Engineer: The target is an acyl carrier protein from an unclassified Streptomyces: MDTIDPTDSLAVVAAAIAGEVEIATAELDLDCPIRSIPGLESVKLLRAIAEIERVRSVAIPDDFLFEAETARELAGLIEGLPKESS

The starting minibinder is: SRIWLKLEVESPRGRIKALADYDPESGNLNVYLLMRDDNGRRVPVPSIDMTVKEDGGRVSVRVNESDGLSEEEIEAVAQAAVKAVQEALKAQ

Structure prediction before any mutation:
Amino acid sequence: MDTIDPTDSLAVVAAAIAGEVEIATAELDLDCPIRSIPGLESVKLLRAIAEIERVRSVAIPDDFLFEAETARELAGLIEGLPKESS
Amino acid sequence: SRIWLKLEVESPRGRIKALADYDPESGNLNVYLLMRDDNGRRVPVPSIDMTVKEDGGRVSVRVNESDGLSEEEIEAVAQAAVKAVQEALKAQ
């Protein structure tokens, strides 16, 4: 099943991060610190962020990357963002 | 094992946020600045490649390569990186 609901922030965040570290989305631990995810480096996180911005049509504030400790927390912050364009 | 650093850099042109990956074994430090262009789009992330030298608790950095940064930004990032590495080593 390669269909992701683009309005589901948690699913989109999880898929983007899991894709960068080449694991199945279901295998990603949403509740561990992002910096502890095996294989995730700063550049890979930033690529995942760019993909999330594209899919969700949002501009993710840089502060979210400093505030969120886990993928679940990051997704929660993103859920509250307004869309950039129609 | 890499150490993931979060930097806030004070520069004449404003406060800049960055993420960095520090490898204590090799001394490699890669810093990625979180910046957007005038249209609000994420640009290719400006970066600085550095070598960290630690000697008796003293930390210094050598800038190997940089992309997308002015000389003033490079200096500000280097100073922030020294401080962040010093703090990370003391926390061990």
């Amino acid at each position: 099943m390669d269909t992701i609901d683009p309005t589901d922030s948690l699913a989109v965040v999880a898929a983007a991060i899991a894709g960068e570290v080449e694991i199945a989305t279901a295998e990603l631990d949403l509740d561990c610190p992002i910096r502890s995810i095996p294989g995730l480096e700063s550049v890979k996180l930033l690529r995942a962020i760019a993909e999330i911005e594209r899919v969700r049509s949002v501009a993710i504030p840089d502060d979210f990357l400093f505030e969120a400790e886990t993928a679940r927390e990051l997704a929660g912050l993103i859920e509250g963002l307004p869309k950039e364009s129609s | 094992s890499r150490i993931w650093l979060k930097l806030e850099v004070e520069s004449p042109r404003g406060r800049i946020k960055a993420l960095a990956d520090y490898d204590p074994e090799s001394g490699n430090l890669n810093v990625y600045l979180l910046m957007r262009d005038d249209n609000g789009r994420r640009v290719p992330v400006p970066s600085i490649d550095m070598t960290v030298k630690e000697d008796g608790g003293r930390v210094s950095v050598r800038v190997n390569e940089s992309d997308g940064l002015s000389e003033e930004e490079i200096e500000a990032v280097a100073q922030a990186a020294v401080k962040a590495v010093q703090e990370a080593l003391k926390a061990q």

Analyst: All structures and binding effects here are computed, not measured.

Engineer: Take K6I with E8D. The binder's K6 packs on target F66 and hydrogen-bonds to its backbone, while E8 has no steady contact. Is this mutant predicted to strengthen or weaken binding?

Analyst: Neither; predicted binding stays about the same, so we keep the starting design. I6 still packs on F66 but cannot make the hydrogen bond, which suggests that bond is dispensable here. D8 makes no steady contact either.

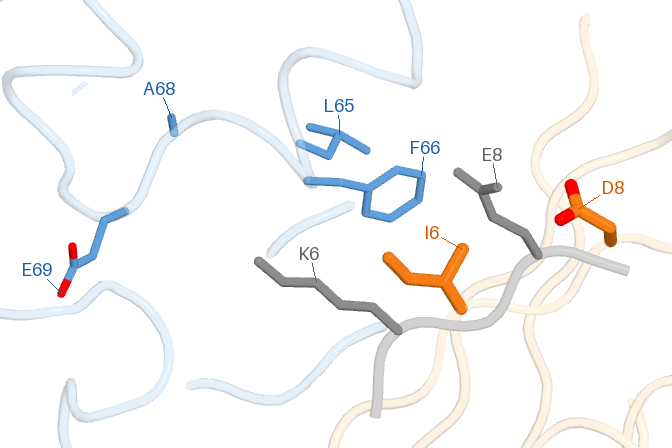
K6I and E8D near target L65, F66, A68 and E69, with old side chains gray, new ones orange and target residues blue. Dashes in these pictures mark polar contacts in a single prediction; the discussion ignores those that don't recur across predictions.

Engineer: Next, K17V, L19T and L34Y. K17 salt-bridges to target D63, L19 touches target S42 and L46, L34 touches target L46, D62 and L65, and all reach F66. Would this bind less well?

Analyst: Yes, it is predicted to, and no reliable pose emerges. Losing a charge pair while reshaping the hydrophobic contacts may be too much, but the edits can't be separated.

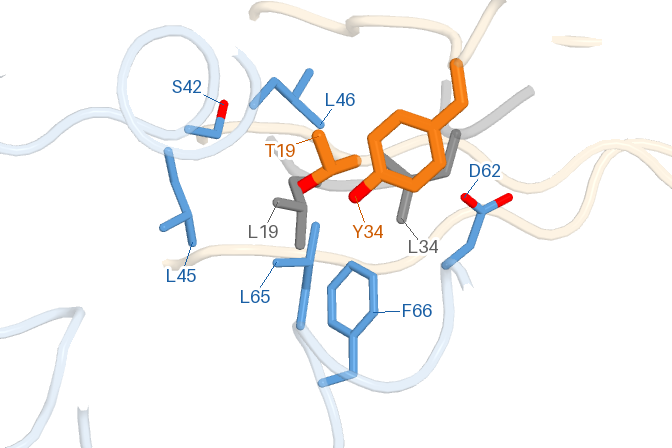
L34Y and L19T near target L46, D62, L65 and F66.

Engineer: D21 hydrogen-bonds to target S42 and its backbone. The binder's R42 salt-bridges to target E53 and D62 and bonds to the I60 backbone. Are D21H and R42Y tolerated?

Analyst: No, predicted affinity drops, and the placement becomes uncertain. Tyrosine cannot form salt bridges, and histidine may not reproduce aspartate's bonding geometry. Either could be responsible.

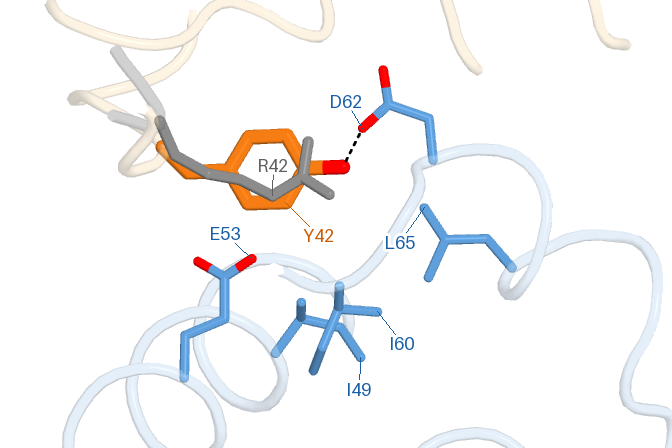
R42Y near target E53, I60 and D62.

Engineer: Summarise the consequence of D21Y, L34W and V45S. D21 holds target S42, while L34 and V45 both rest on target L46.

Analyst: Greatly reduced predicted binding, with no dependable pose. The large rings may crowd the interface, and serine offers little to a hydrophobic neighbour.

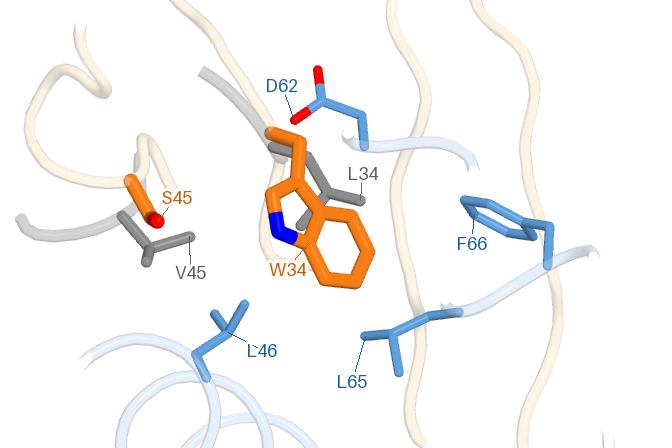
L34W and V45S near target L46, D62, L65 and F66.

Engineer: Any benefit from E8L with M35L? Neither binder residue touches the target steadily.

Analyst: No benefit and no harm predicted, so the starting design stays. Neither leucine finds a lasting contact, and added hydrophobicity probably does little without a partner.

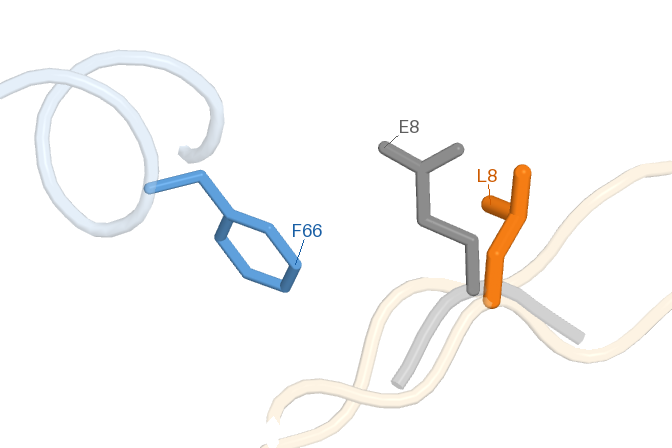
E8L near target F66.

Engineer: Rate L34I with I74V as positive, negative or null. L34 touches target L46, D62, L65 and F66; I74 sits in the binder's helix, without steady contact.

Analyst: Null, most likely, in the prediction, and neither is kept. The binder's I34 retains L46 and D62 but loses L65 and F66. A similarly sized hydrophobic residue seems adequate in this setting.

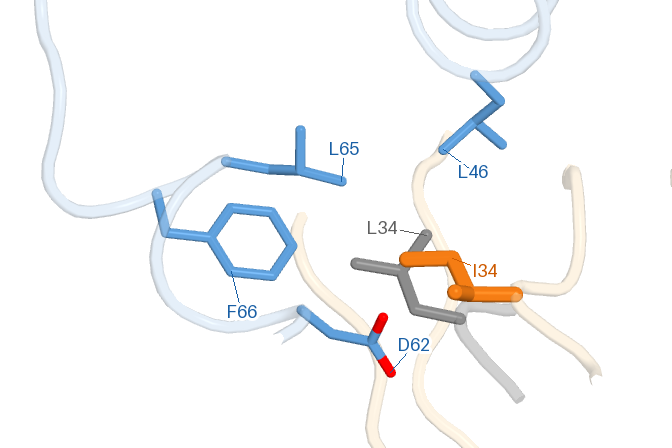
L34I near target L46, D62, L65 and F66.

Engineer: A18 only grazes target F66, and D21 bonds to target S42. Do A18S and D21L strengthen or weaken binding?

Analyst: They are predicted to weaken it, leaving no trustworthy pose. Leucine is near aspartate in size but its side chain cannot hydrogen-bond, a plausible cause, though A18S may contribute.

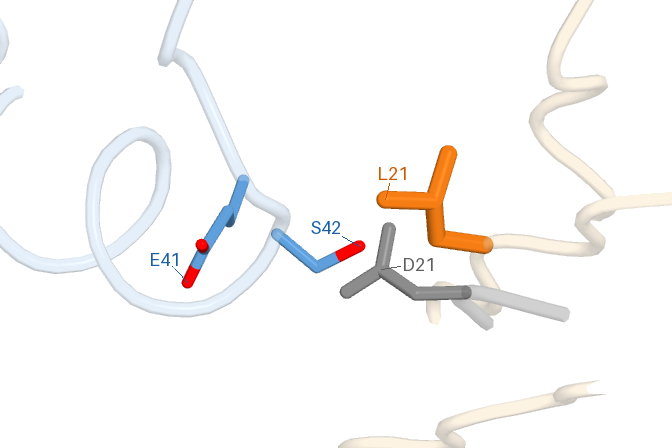
D21L near target E41 and S42.

Engineer: Now W4M with E8R. W4, on the binder's first strand, lies against target I34, R35, L40, S42 and L45; E8 has no steady partner. Would this bind less well?

Analyst: No, it is predicted to bind better and becomes the best design so far. M4 packs on target E41 and L45, R8 reaches target F66, and D21 now also touches E41, although L19 leaves F66. Flexible methionine may settle more easily than tryptophan, and arginine's long side chain can lie against an aromatic ring. Neither edit can claim the gain alone.

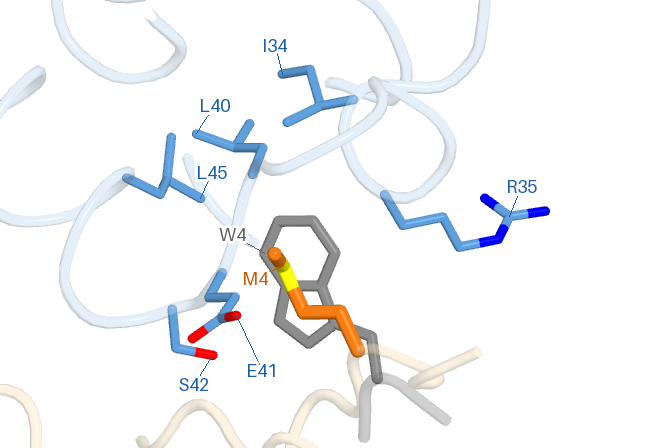
W4M near target I34, R35, L40, E41, S42 and L45.

Engineer: On that new design, are L7S and Y32H tolerated? L7 brushes target F66, and Y32 packs on target S42.

Analyst: No, affinity is predicted to fall. H32 hydrogen-bonds to S42 and touches target V43, but K6 loses its bond to F66, and the binder's R36 trades target E53 for D62. Serine at position 7 may also support the strand less well. A new hydrogen bond does not guarantee a gain.

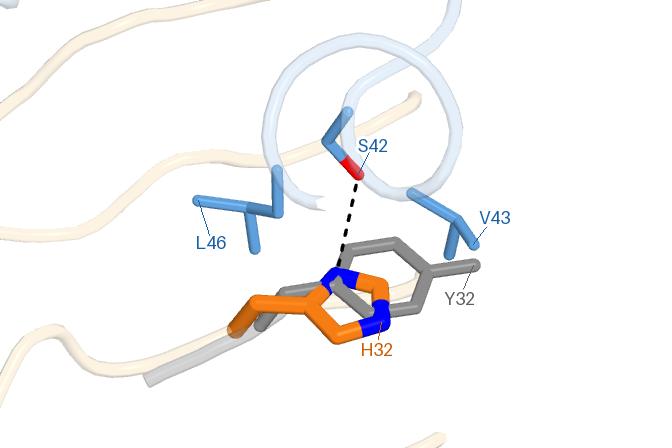
Y32H near target S42, V43 and L46.

Engineer: Summarise M4Q with A18V. M4 rests on target E41 and L45, and A18 is at the fringe of F66.

Analyst: Sharply reduced predicted binding, and no convincing pose. Glutamine would put a polar amide by hydrophobic L45, while valine may be too bulky for position 18.

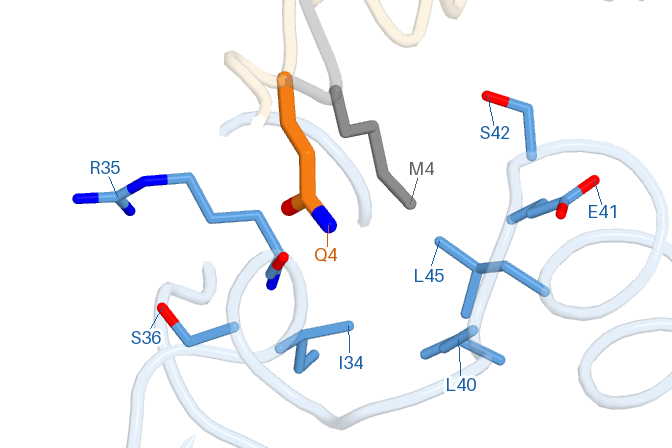
M4Q near target R35, L40, E41 and L45, with the mutant laid onto the earlier design's pose.

Engineer: Any benefit from K17I, A20L and D21Q? K17 packs on target D62, D63 and F66 and pairs with D63. A20 skims target S42, while D21 bonds to it, close to the like-charged target E41.

Analyst: None; the mutant is a large predicted liability and has no reliable pose. Any relief of repulsion from E41 is apparently outweighed, perhaps by the lost salt bridge, crowding at position 20 or disrupted bonds to S42.

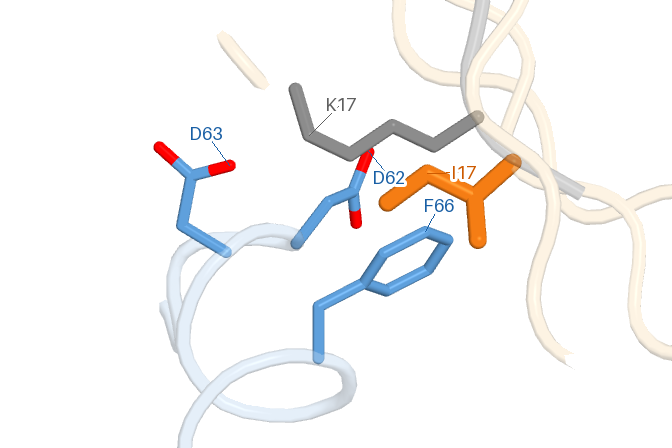
K17I near target D62, D63 and F66, with the mutant laid onto the earlier design's pose.

Engineer: Rate P44I with T51E. P44 is in a binder loop and T51 on a strand, neither in steady contact.

Analyst: Positive, most likely: predicted binding improves, making this the best design so far. I44 packs on target R47, whose long side chain offers a nonpolar stretch. E51 makes no steady contact, so I44 is the more obvious explanation, but it isn't isolated.

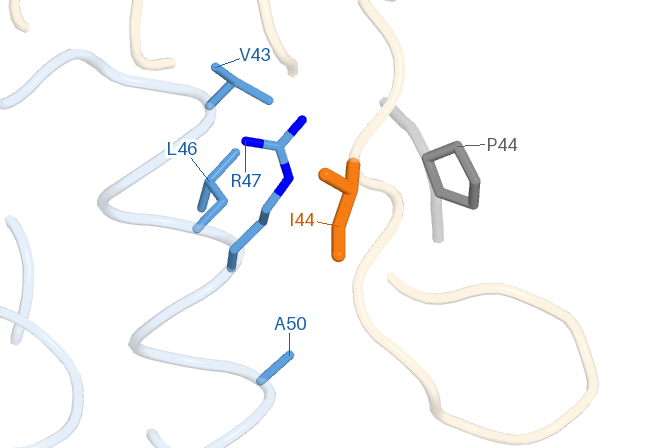
P44I near target V43, L46, R47 and A50.

Engineer: Building on that, do A18G and R42K strengthen or weaken binding? A18 grazes target F66, and R42 engages target E53, D62 and the I60 backbone.

Analyst: They are predicted to weaken it greatly. K42 keeps those interactions and G18 still grazes F66, so the contacts don't explain the size of the loss. Glycine may loosen the strand, or lysine may bridge its partners less well than arginine's broad guanidinium group.

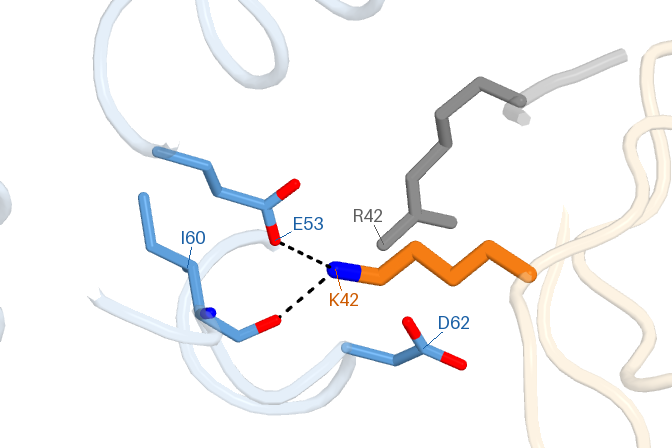
R42K near target E53, I60 and D62, with the old binder laid onto the new pose.

Engineer: Would D21K with L34Y bind less well? D21 bonds to target S42 beside E41, and L34 touches target L46, D62 and L65.

Analyst: Yes, far less well by prediction, with no settled pose. Lysine might complement E41, but it cannot accept hydrogen bonds as aspartate does. Tyrosine may also be too large for position 34.

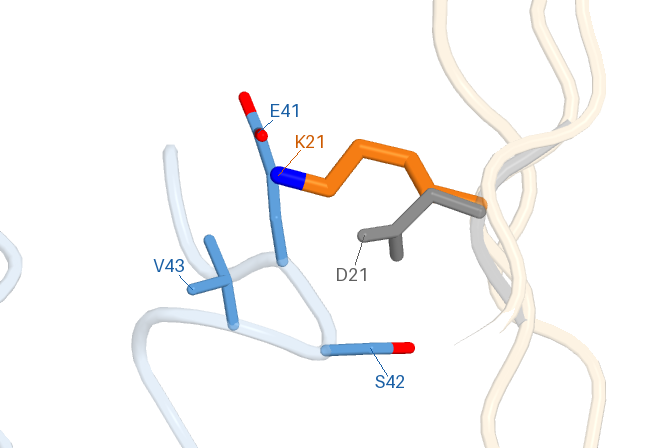
D21K near target E41, S42 and V43, with the mutant laid onto the earlier design's pose.

Engineer: Are A18P and L34A tolerated? A18 has its slight contact with target F66, and L34 rests on target L46, D62 and L65.

Analyst: No, much of the predicted affinity is lost. A34 only brushes D62, and the binder's R2 loses a salt bridge to target E41. P18 still grazes F66, but proline lacks the backbone NH used in strand pairing. Lost packing and a distorted strand are both plausible.

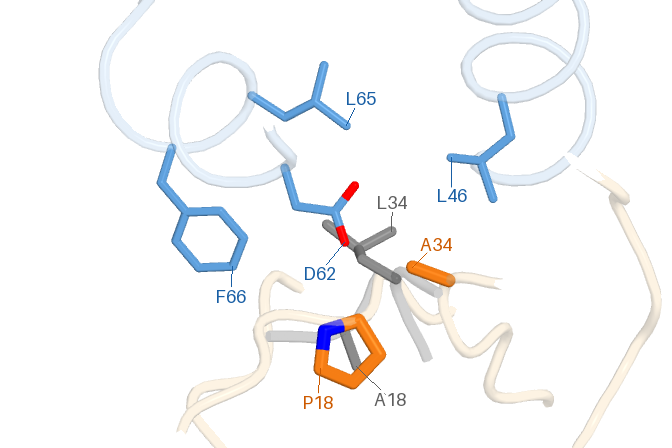
L34A and A18P near target L46, D62, L65 and F66.

Engineer: Summarise R8K, A18D and I44V. R8 packs on target F66, A18 skims it, and I44 lies against target R47.

Analyst: Reduced predicted binding. K8 keeps F66, D18 still skims it, and V44 touches target L46 as well as R47, but K17 stops packing on target D62 and D63. Aspartate suits strands poorly and might disturb its neighbour K17, though that is only an inference.

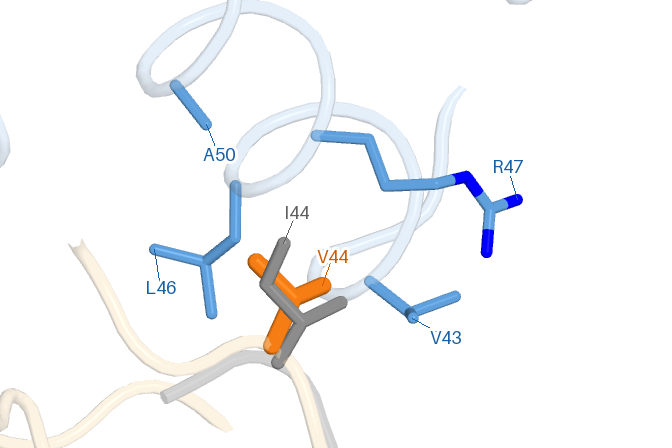
I44V near target V43, L46, R47 and A50.

Engineer: Any benefit from R2Y, Y32K and R36Y? R2 pairs with target E41, and Y32 covers target S42, V43 and L46. R36 pairs with target E53 and bonds to the I60 backbone.

Analyst: None; predicted binding is far weaker. Y2 has no steady contact, K32 retains only V43, and Y36 bonds to and packs on target D62 instead. That probably cannot repay the lost salt bridges and aromatic packing.

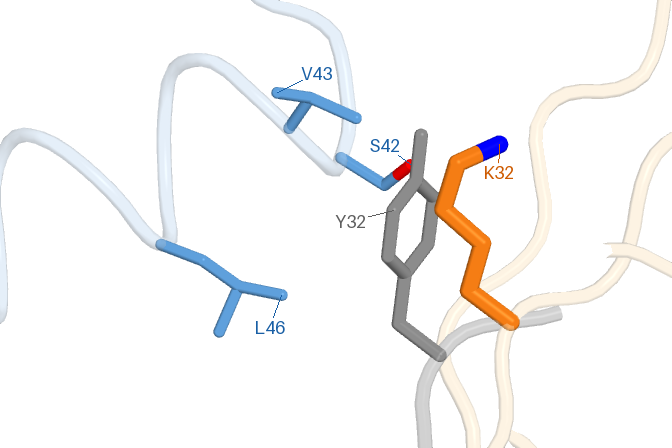
Y32K near target S42, V43 and L46.

Engineer: Rate L7I, A20G and V45P. L7 brushes target F66, A20 makes a backbone hydrogen bond to target S42, and V45 now has no steady contact.

Analyst: Positive, most likely: with better predicted binding, this becomes the best design so far. P45 packs on target L46, and M4 gains target R35, while I7 and G20 only graze F66 and S42 respectively. Proline may steady the loop against L46, and isoleucine suits a strand, but the credit can't be divided.

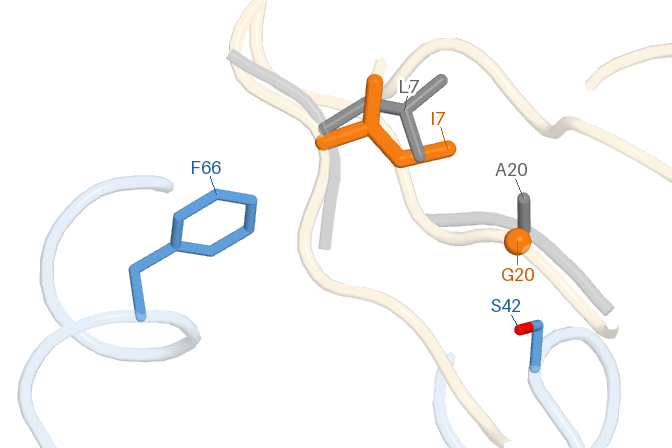
A20G and L7I near target S42 and F66.

Engineer: From there, do L34I and M35L strengthen or weaken binding? L34 touches target L46 and D62, and M35 has no steady contact.

Analyst: They are predicted to weaken it. The binder's I34 keeps those contacts and L35 adds none, but I44 loses target L46 and R47. Each edit appeared earlier in a neutral mutant, so their combination, or the remodelled loop, may account for the difference.

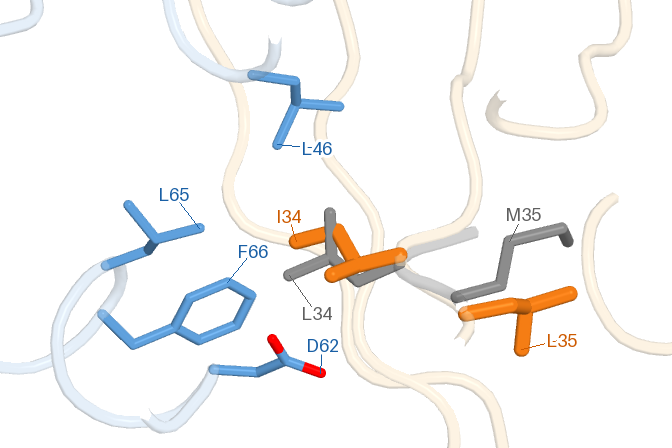
L34I and M35L near target L46, D62, L65 and F66.

Engineer: Which design is best overall, and what does this target want?

Analyst: The best carries W4M, L7I, E8R, A20G, P44I, V45P and T51E. It has a confidently modelled interface and is predicted to bind far better than the start: SRIMLKIRVESPRGRIKALGDYDPESGNLNVYLLMRDDNGRRVIPPSIDMEVKEDGGRVSVRVNESDGLSEEEIEAVAQAAVKAVQEALKAQ

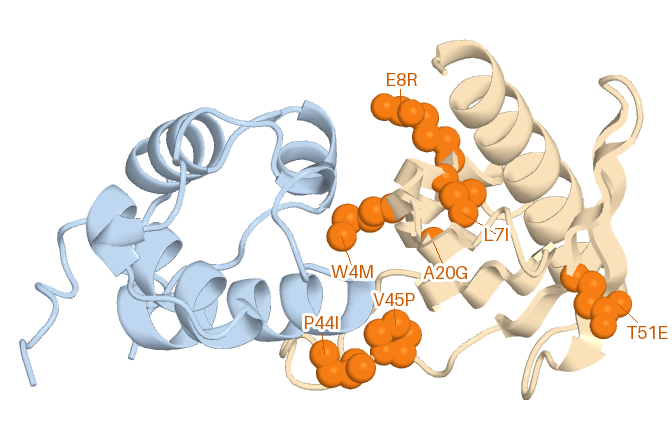
The whole final complex, with the target pale blue, the binder pale orange and side chains that differ from the start as orange spheres.

Analyst: The predictions favor hydrophobic cover for the target helix carrying V43, L45 and L46, supplied by the binder's M4, L19, Y32, L34, I44 and P45. Position 34 appears to suit leucine, since mutants with alanine or aromatic rings there fare worse and isoleucine brings no gain. Target F66 is met by the long side chains of K6, R8 and K17.

They also favor positive charges facing the target's acids, with K17 against D63, R36 against E53, and R42 between E53 and D62. The binder's D21 supplies hydrogen bonds to target S42 and looks worth keeping despite nearby E41.

Avoid replacing D21 or A18, putting a polar residue at position 4, or giving up Y32 or the loop's R36 and R42. Every mutant that does so is predicted to bind worse, although each also carries other edits, so these are patterns rather than isolated effects.